The target is a bacterial protein annotated as spermidine synthase, and the sequence used here may represent only one domain of it. Its binding site is a mostly helical surface that mixes nonpolar and charged side chains.

Target sequence: MKAQIYNWHGWCGETEPDRLRAYYLEALAACGFKVLRIAEHYFTPQGYTALFLLAESHFAIHTFPEHSRTYLELSSCVPLPFARFTADFTADTTPNP

Starting binder, a nanobody: QVQLVESGGALVQPGGSLRLSCAASGFTFSYLGIRWYRQAPGKEREWVAGMLRFSGYTSYEDSVKGRFTISRDDARNTVYLQMNSLKPEDTAVYYCNVFSLTSYWGQGTQVTVSS

Here is the predicted structure of the unmutated complex.
């Protein structure tokens, strides 16, 4: 049996780091992911990156305030939480910037 | 503009039941999800239950699991919280919240479980 990886990415219009972090922390938990750690960095003069280490998964936030958009990415080995996320937390996103 | 109106809060005896409602209005939109929170006097607001819109997946805080049930009526833009086997520690103002990047809250409805 081979390991399977499920991948999703999208772009949204929200660029405020605290809002994005709080929202996606709750969204991932609501889907059944276990968030183990968050590593984050604020860039000068602007921009924010967060990397969420999940059990057998990861989630990423990269903001581009100068373009009023944010890159989001989910990579996961667990199919049911991943399917919930893509069904319920991607309506406000687009595949392209 | 989105508006959330909680209702159904009351004074009830321990062991009793109550059903709360959260009605949404203000435009035709799909919820991303609805969550119930509660706040007892002198405490921080705490999450109680949630329902995801498309998957229908429900989740509950451990202390209410098995006693509280979240459900919805999409035609009426309304979510319900059925609360059974109520305990004095369930006494709080109950709030519903749209699970979205822009956070929308109702005014709350008071539940009092009198011992």
């Amino acid at each position: 049996m081979k390991a399977q990886i499920y991948n999703w990415h999208g772009w949204c219009g929200e660029t405020e780091p605290d809002r994005l972090r709080a929202y996606y922390l709750e969204a991932l938990a609501a889907c059944g992911f276990k968030v183990l750690r968050i590593a984050e960095h604020y860039f000068t003069p602007q921009g924010y990156t967060a990397l969420f280490l999940l059990a057998e998964s990861h989630f990423a936030i990269h903001t581009f305030p100068e373009h009023s958009r944010t890159y989001l990415e989910l990579s996961s080995c667990v199919p049911l939480p991943f399917a919930r996320f893509t069904a319920d937390f991607t309506a406000d996103t687009t595949p392209n910037p | 503009q989105v508006q959330l109106v909680e209702s159904g809060g009351a004074l009830v005896q321990p062991g009793g039941s109550l059903r709360l409602s959260c009605a949404a209005s203000g435009f035709t939109f799909s919820y991303l999800g609805i969550r119930w929170y509660r706040q007892a006097p002198g405490k921080e607001r705490e999450w109680v239950a949630g329902m995801l819109r498309f998957s229908g997946y429900t989740s509950y805080e451990d202390s209410v699991k098995g006693r509280f049930t979240i459900s919805r009526d999409d035609a009426r833009n309304t979510v319900y919280l059925q609360m059974n086997s109520l305990k004095p520690e369930d006494t709080a103002v109950y709030y519903c919240n749209v699970f979205s990047l822009t956070s929308y809250w109702g005014q709350g409805t008071q539940v009092t479980v009198s011992s």

Residues are numbered sequentially along each chain, not by an antibody scheme. Every structure and binding outcome here is a computed prediction, not a measurement.

In the starting model, the binder's CDR2 loop lies against target A30, C31 and the helix from R84 to F89. Binder R35 and Y37 engage target E26, while CDR3 covers target Y23. Each variant is compared with the parent, the best design so far.

## Variant 1: F99W

The predicted annotation for F99W is affinity-reducing. In the parent, CDR3 residue F99 rests against target Y23, E26, A27, A30 and F89. The variant has no reliable pose, suggesting that the larger indole fits poorly in these surroundings.

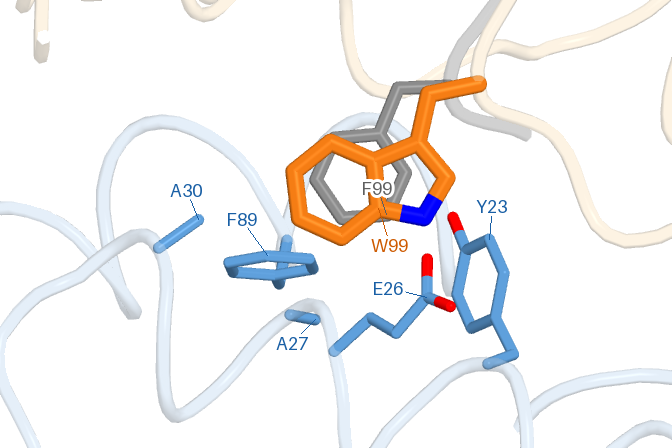
F99W beside target Y23, E26 and F89, with the old side chain gray, the new one orange and target residues blue. Each close-up shows one of several predicted models, with close polar atoms joined by dashes; the text follows the consensus of the predictions, so the two can differ.

## Variant 2: F54K/S55N/Y57Q

The bottom line on F54K/S55N/Y57Q is much poorer predicted binding. In the parent's CDR2, F54 contacts target A87 and D88, S55 hydrogen-bonds to target D88, and Y57 covers target A30, C31 and R84. The variant cannot be placed confidently. Losing two aromatic rings may matter, but no substitution is isolated.

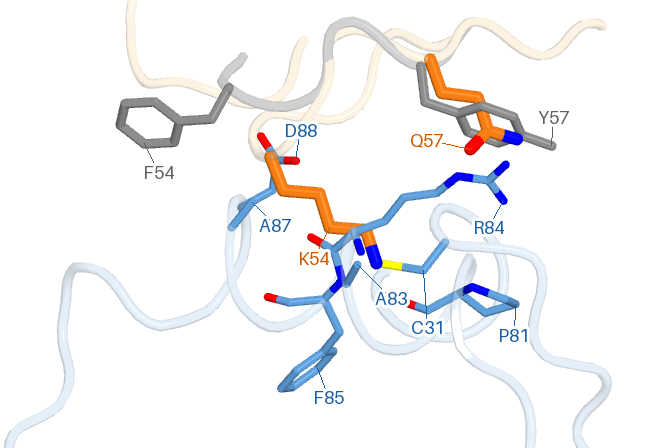
F54K and Y57Q overlaid on the parent's pose, near target C31, R84, A87 and D88.

## Variant 3: F54R

For F54R, the model gives essentially unaltered binding. Arginine keeps the contact with target A87 and the backbone hydrogen bond to target D88, although binder F99 loses touch with target Y23. A bond made by the backbone plausibly tolerates this exchange. The parent is retained.

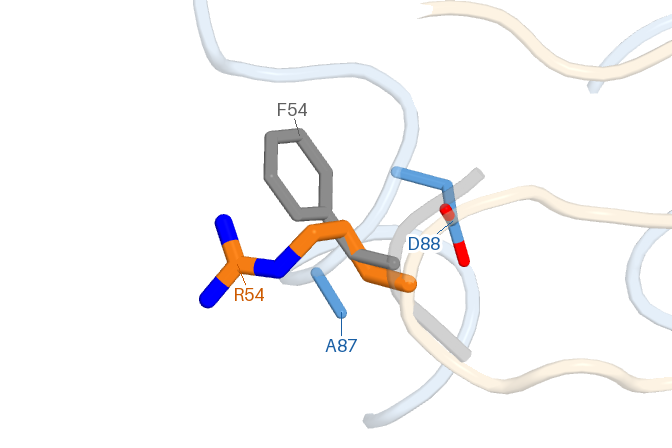
F54R beside target A87 and D88.

## Variant 4: L32I/L52F/S55N

L32I/L52F/S55N is predicted to be strongly affinity-reducing. The parent's L32, in CDR1, only grazes the target, whereas its L52 nestles among target A30, C31, D88 and F89. No dependable pose emerges. Phenylalanine might crowd that patch, or asparagine might disturb the bonds from binder position 55 to target D88.

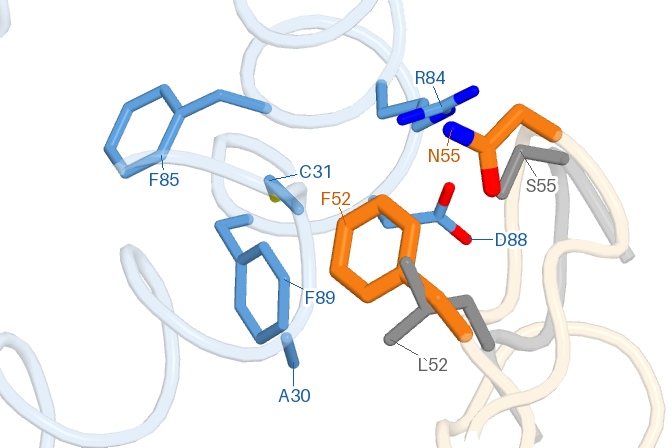
L52F and S55N overlaid on the parent's pose, near target A30, C31, D88 and F89.

## Variant 5: G33I/F54R/F99W

G33I/F54R/F99W comes out with improved predicted binding. Binder G33 has no stable contact, but I33 reaches target A30 and F89 from CDR1. Binder R54 adds a salt bridge to target D92, and W99 confines itself to target Y23 and E26. Binder Y37 loses its hydrogen bond to target E26, and Y57 its contact with target A30.

Isoleucine may fill nonpolar surface that tryptophan leaves uncovered, which would explain why F99W fares differently alone. G33I is not tested separately, however. All three substitutions pass into the new parent.

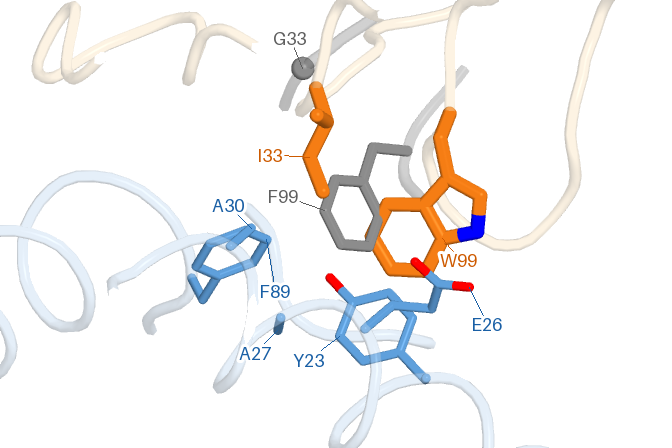
F99W and G33I against target Y23, E26, A30 and F89.

## Variant 6: R35M/L52M/L101F

The model reports severely impaired binding for R35M/L52M/L101F. In the parent, R35 in CDR1 forms a salt bridge with target E26, L52 occupies the patch around target A30 and F89, and L101 touches target Y23. Methionine cannot replace the charge pair, but with three changes and no trustworthy pose, the cause remains open.

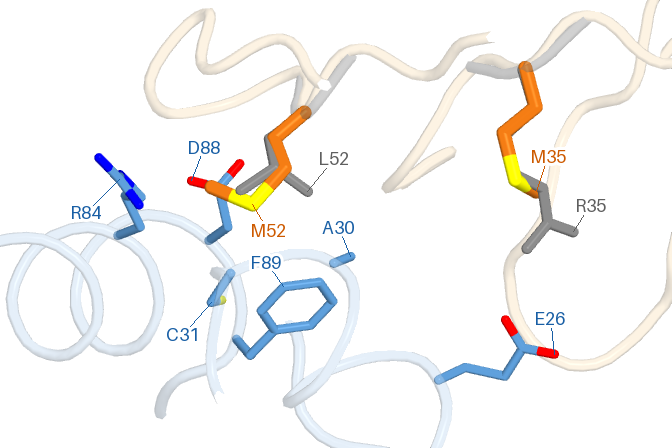
L52M and R35M overlaid on the parent's pose, near target E26, A30 and F89.

## Variant 7: L32R

The prediction marks L32R as strongly affinity-reducing. In the current parent, L32 lies against target Y23, F89 and T93. Arginine exchanges these contacts for a salt bridge to target D92, which apparently cannot compensate for leaving the aromatic pair.

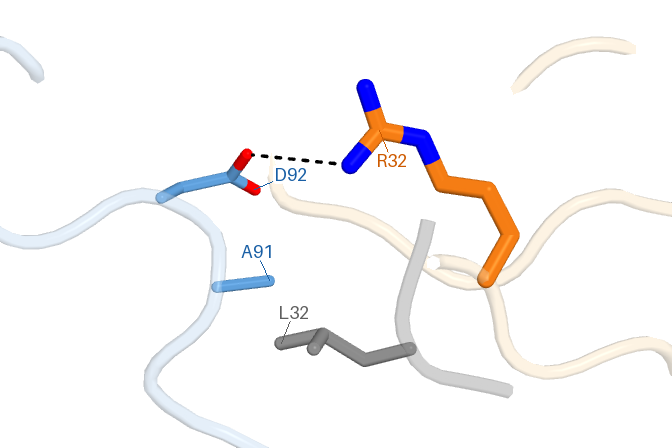
L32R near target A91 and D92, with the parent overlaid on the variant's pose.

## Variant 8: Y57I

The net result of Y57I is much poorer predicted binding. Binder Y57 leans on target R84, and the isoleucine variant has no well-defined pose. A flat ring may suit the arginine side chain better than a short, branched group does.

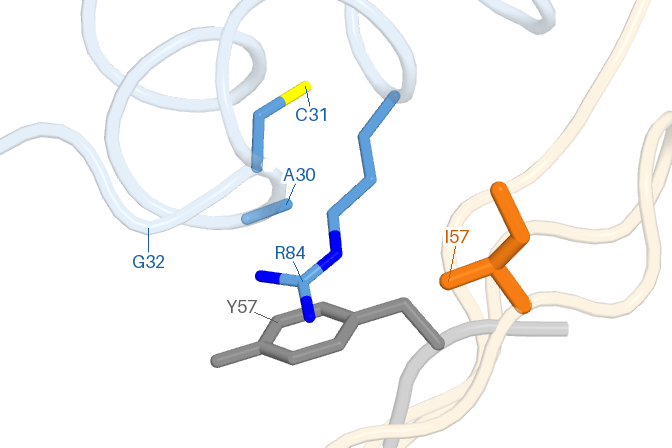
Y57I near target A30, C31 and R84.

## Variant 9: Y57L

Modelled binding is also greatly impaired by Y57L. Again the ring that meets target R84 is removed, and placement becomes uncertain. Since both aliphatic isomers fare badly, hydrophobicity alone seems insufficient at binder position 57.

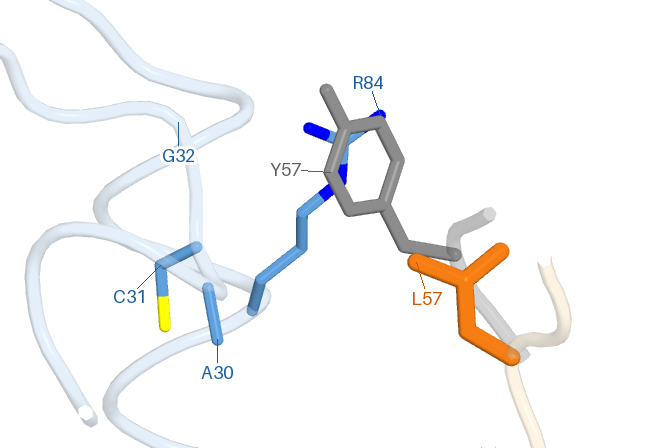
Y57L near target A30, C31 and R84.

## Variant 10: S55N/Y57T/L101Q

The computed annotation for S55N/Y57T/L101Q is strongly affinity-reducing. These substitutions alter the binder's partners for target D88, R84 and Y23, respectively, and leave no convincing pose. The result is consistent with a need for binder Y57, though any of the three could contribute.

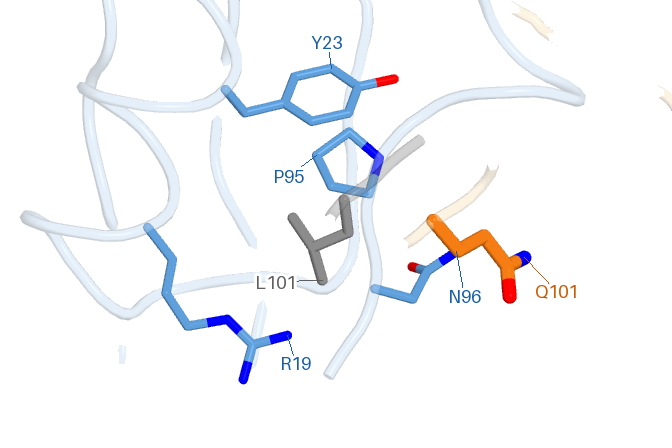
L101Q overlaid on the parent's pose, near target R19 and Y23.

## Variant 11: L32D

The bottom line on L32D is improved predicted binding. Aspartate gives up leucine's contact with target T93 but stays against target Y23 and F89, adding a hydrogen bond to that tyrosine. Binder L101 also gains contact with target A22. Unlike arginine, this compact acceptor seems able to make a polar bond without sacrificing the aromatic contacts. The variant becomes the parent.

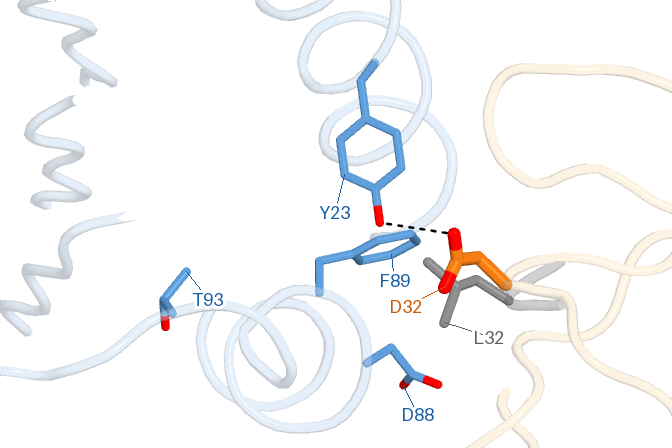
L32D among target Y23, F89 and T93.

## Variant 12: R54Y

For R54Y, the model returns greatly impaired binding. Tyrosine preserves the packing and backbone hydrogen bond with target D88 but loses target A87. In CDR3, binder L101 loses target R19 and A22. Phenylalanine and arginine were earlier interchangeable at position 54, so a shift in how the binder sits is a likelier cause than the ring itself.

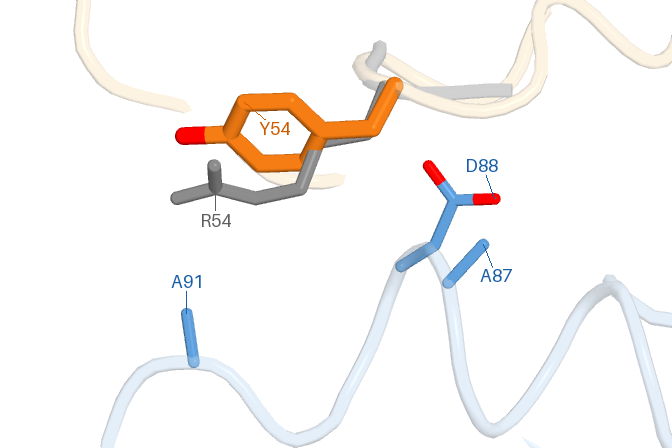
R54Y beside target A87, D88 and A91.

## Variant 13: W99F

The reversion W99F is predicted to be strongly affinity-reducing. Phenylalanine still touches target Y23 and E26, but binder L101 parts from target R19 and A22. Tryptophan may now help position CDR3. The preference is opposite to that in the starting design, so it evidently depends on the intervening substitutions.

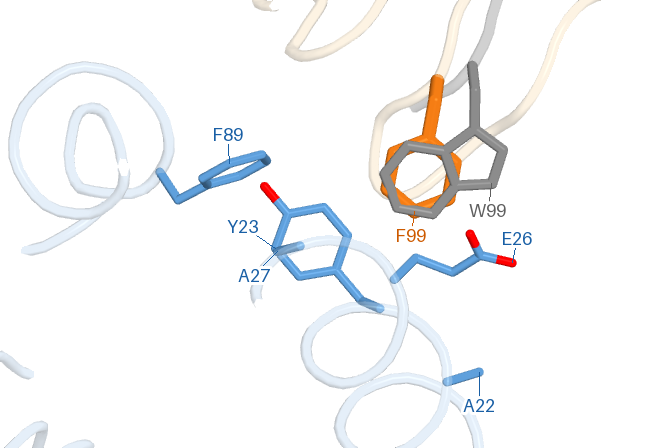
W99F beside target A22, Y23 and E26.

## Variant 14: S55V

S55V yields much poorer predicted binding. Valine keeps the backbone hydrogen bond to target D88 and adds packing with target R84 and D88, but cannot make serine's side-chain bond. Binder L52 gains target R84, binder R53 gains a backbone bond to target D88, and binder R54 loses target A87. The serine hydroxyl appears to be worth more than the added contacts.

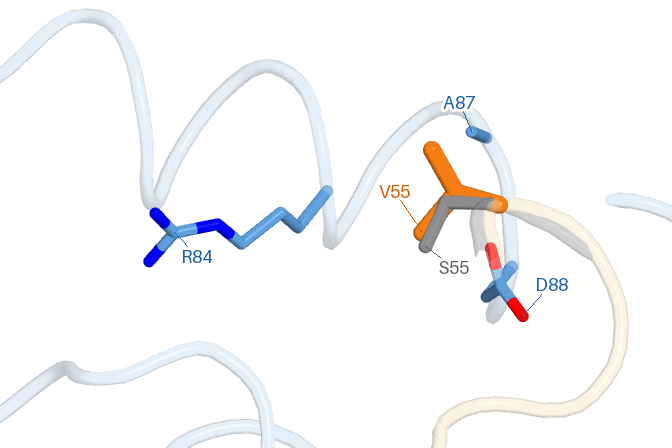
S55V beside target R84, A87 and D88.

## Variant 15: L101Y

The model shows binding essentially unaltered by L101Y. This CDR3 position keeps target R19 and Y23 while trading target A22 for E14, and binder L52 loses target C31. Gains and losses plausibly cancel, and the parent is retained.

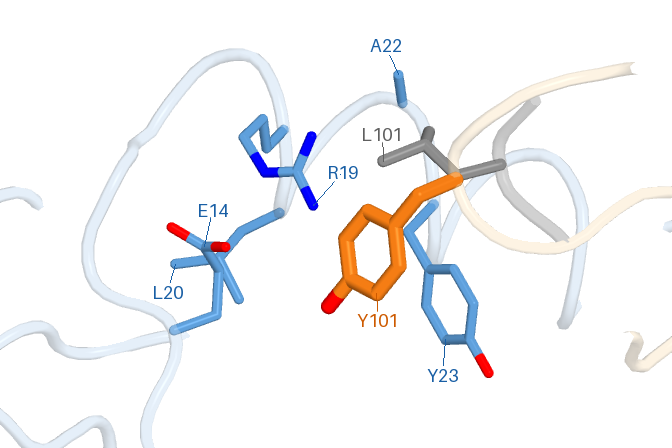
L101Y among target E14, R19, A22 and Y23.

## Variant 16: L101W

The predicted annotation for L101W is affinity-enhancing. Like tyrosine, tryptophan gives up target A22 and contacts target E14, R19 and Y23, but it also reaches target L20. Binder R53 gains a backbone hydrogen bond to target D88. The broader indole probably covers nonpolar surface that leucine and tyrosine miss, and the substitution is kept.

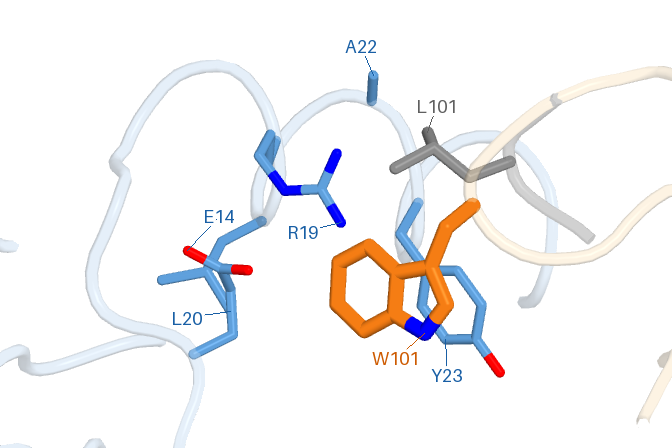
L101W among target E14, R19, L20 and Y23.

## What the predictions favor

The best design carries L32D/G33I/F54R/F99W/L101W. It has a confidently modelled interface and is predicted to bind far better than the starting nanobody.

Final sequence: QVQLVESGGALVQPGGSLRLSCAASGFTFSYDIIRWYRQAPGKEREWVAGMLRRSGYTSYEDSVKGRFTISRDDARNTVYLQMNSLKPEDTAVYYCNVWSWTSYWGQGTQVTVSS

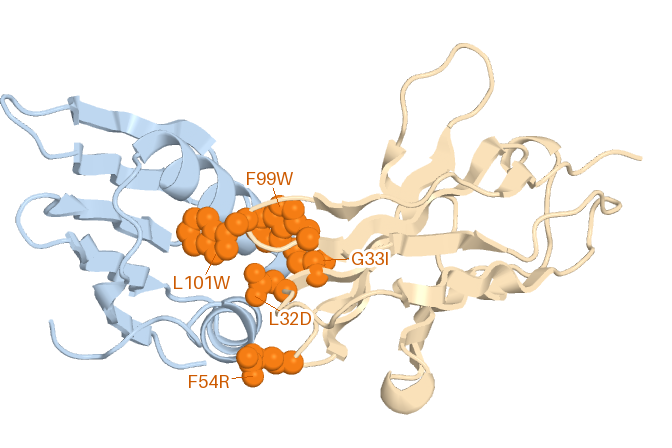
The final complex, with the target pale blue, the binder pale orange and side chains that differ from the start as orange spheres.

Around target Y23 and F89, the predictions favor close packing: a compact hydrogen-bond acceptor at binder position 32, isoleucine at 33 together with tryptophan at 99, and another tryptophan at 101. Along target R84 to D88, they favor a small hydroxyl at binder position 55 and tyrosine at 57, supported by backbone bonds from binder R53 and R54. Binder R35 pairs with target E26, and binder L52 covers target A30 and F89, although neither is varied alone.

They disfavor arginine at binder position 32, tyrosine at 54, valine at 55 and aliphatic replacements at 57. Position 99 must be chosen with the rest of the binder in mind, since tryptophan is favored there only in the company of other substitutions.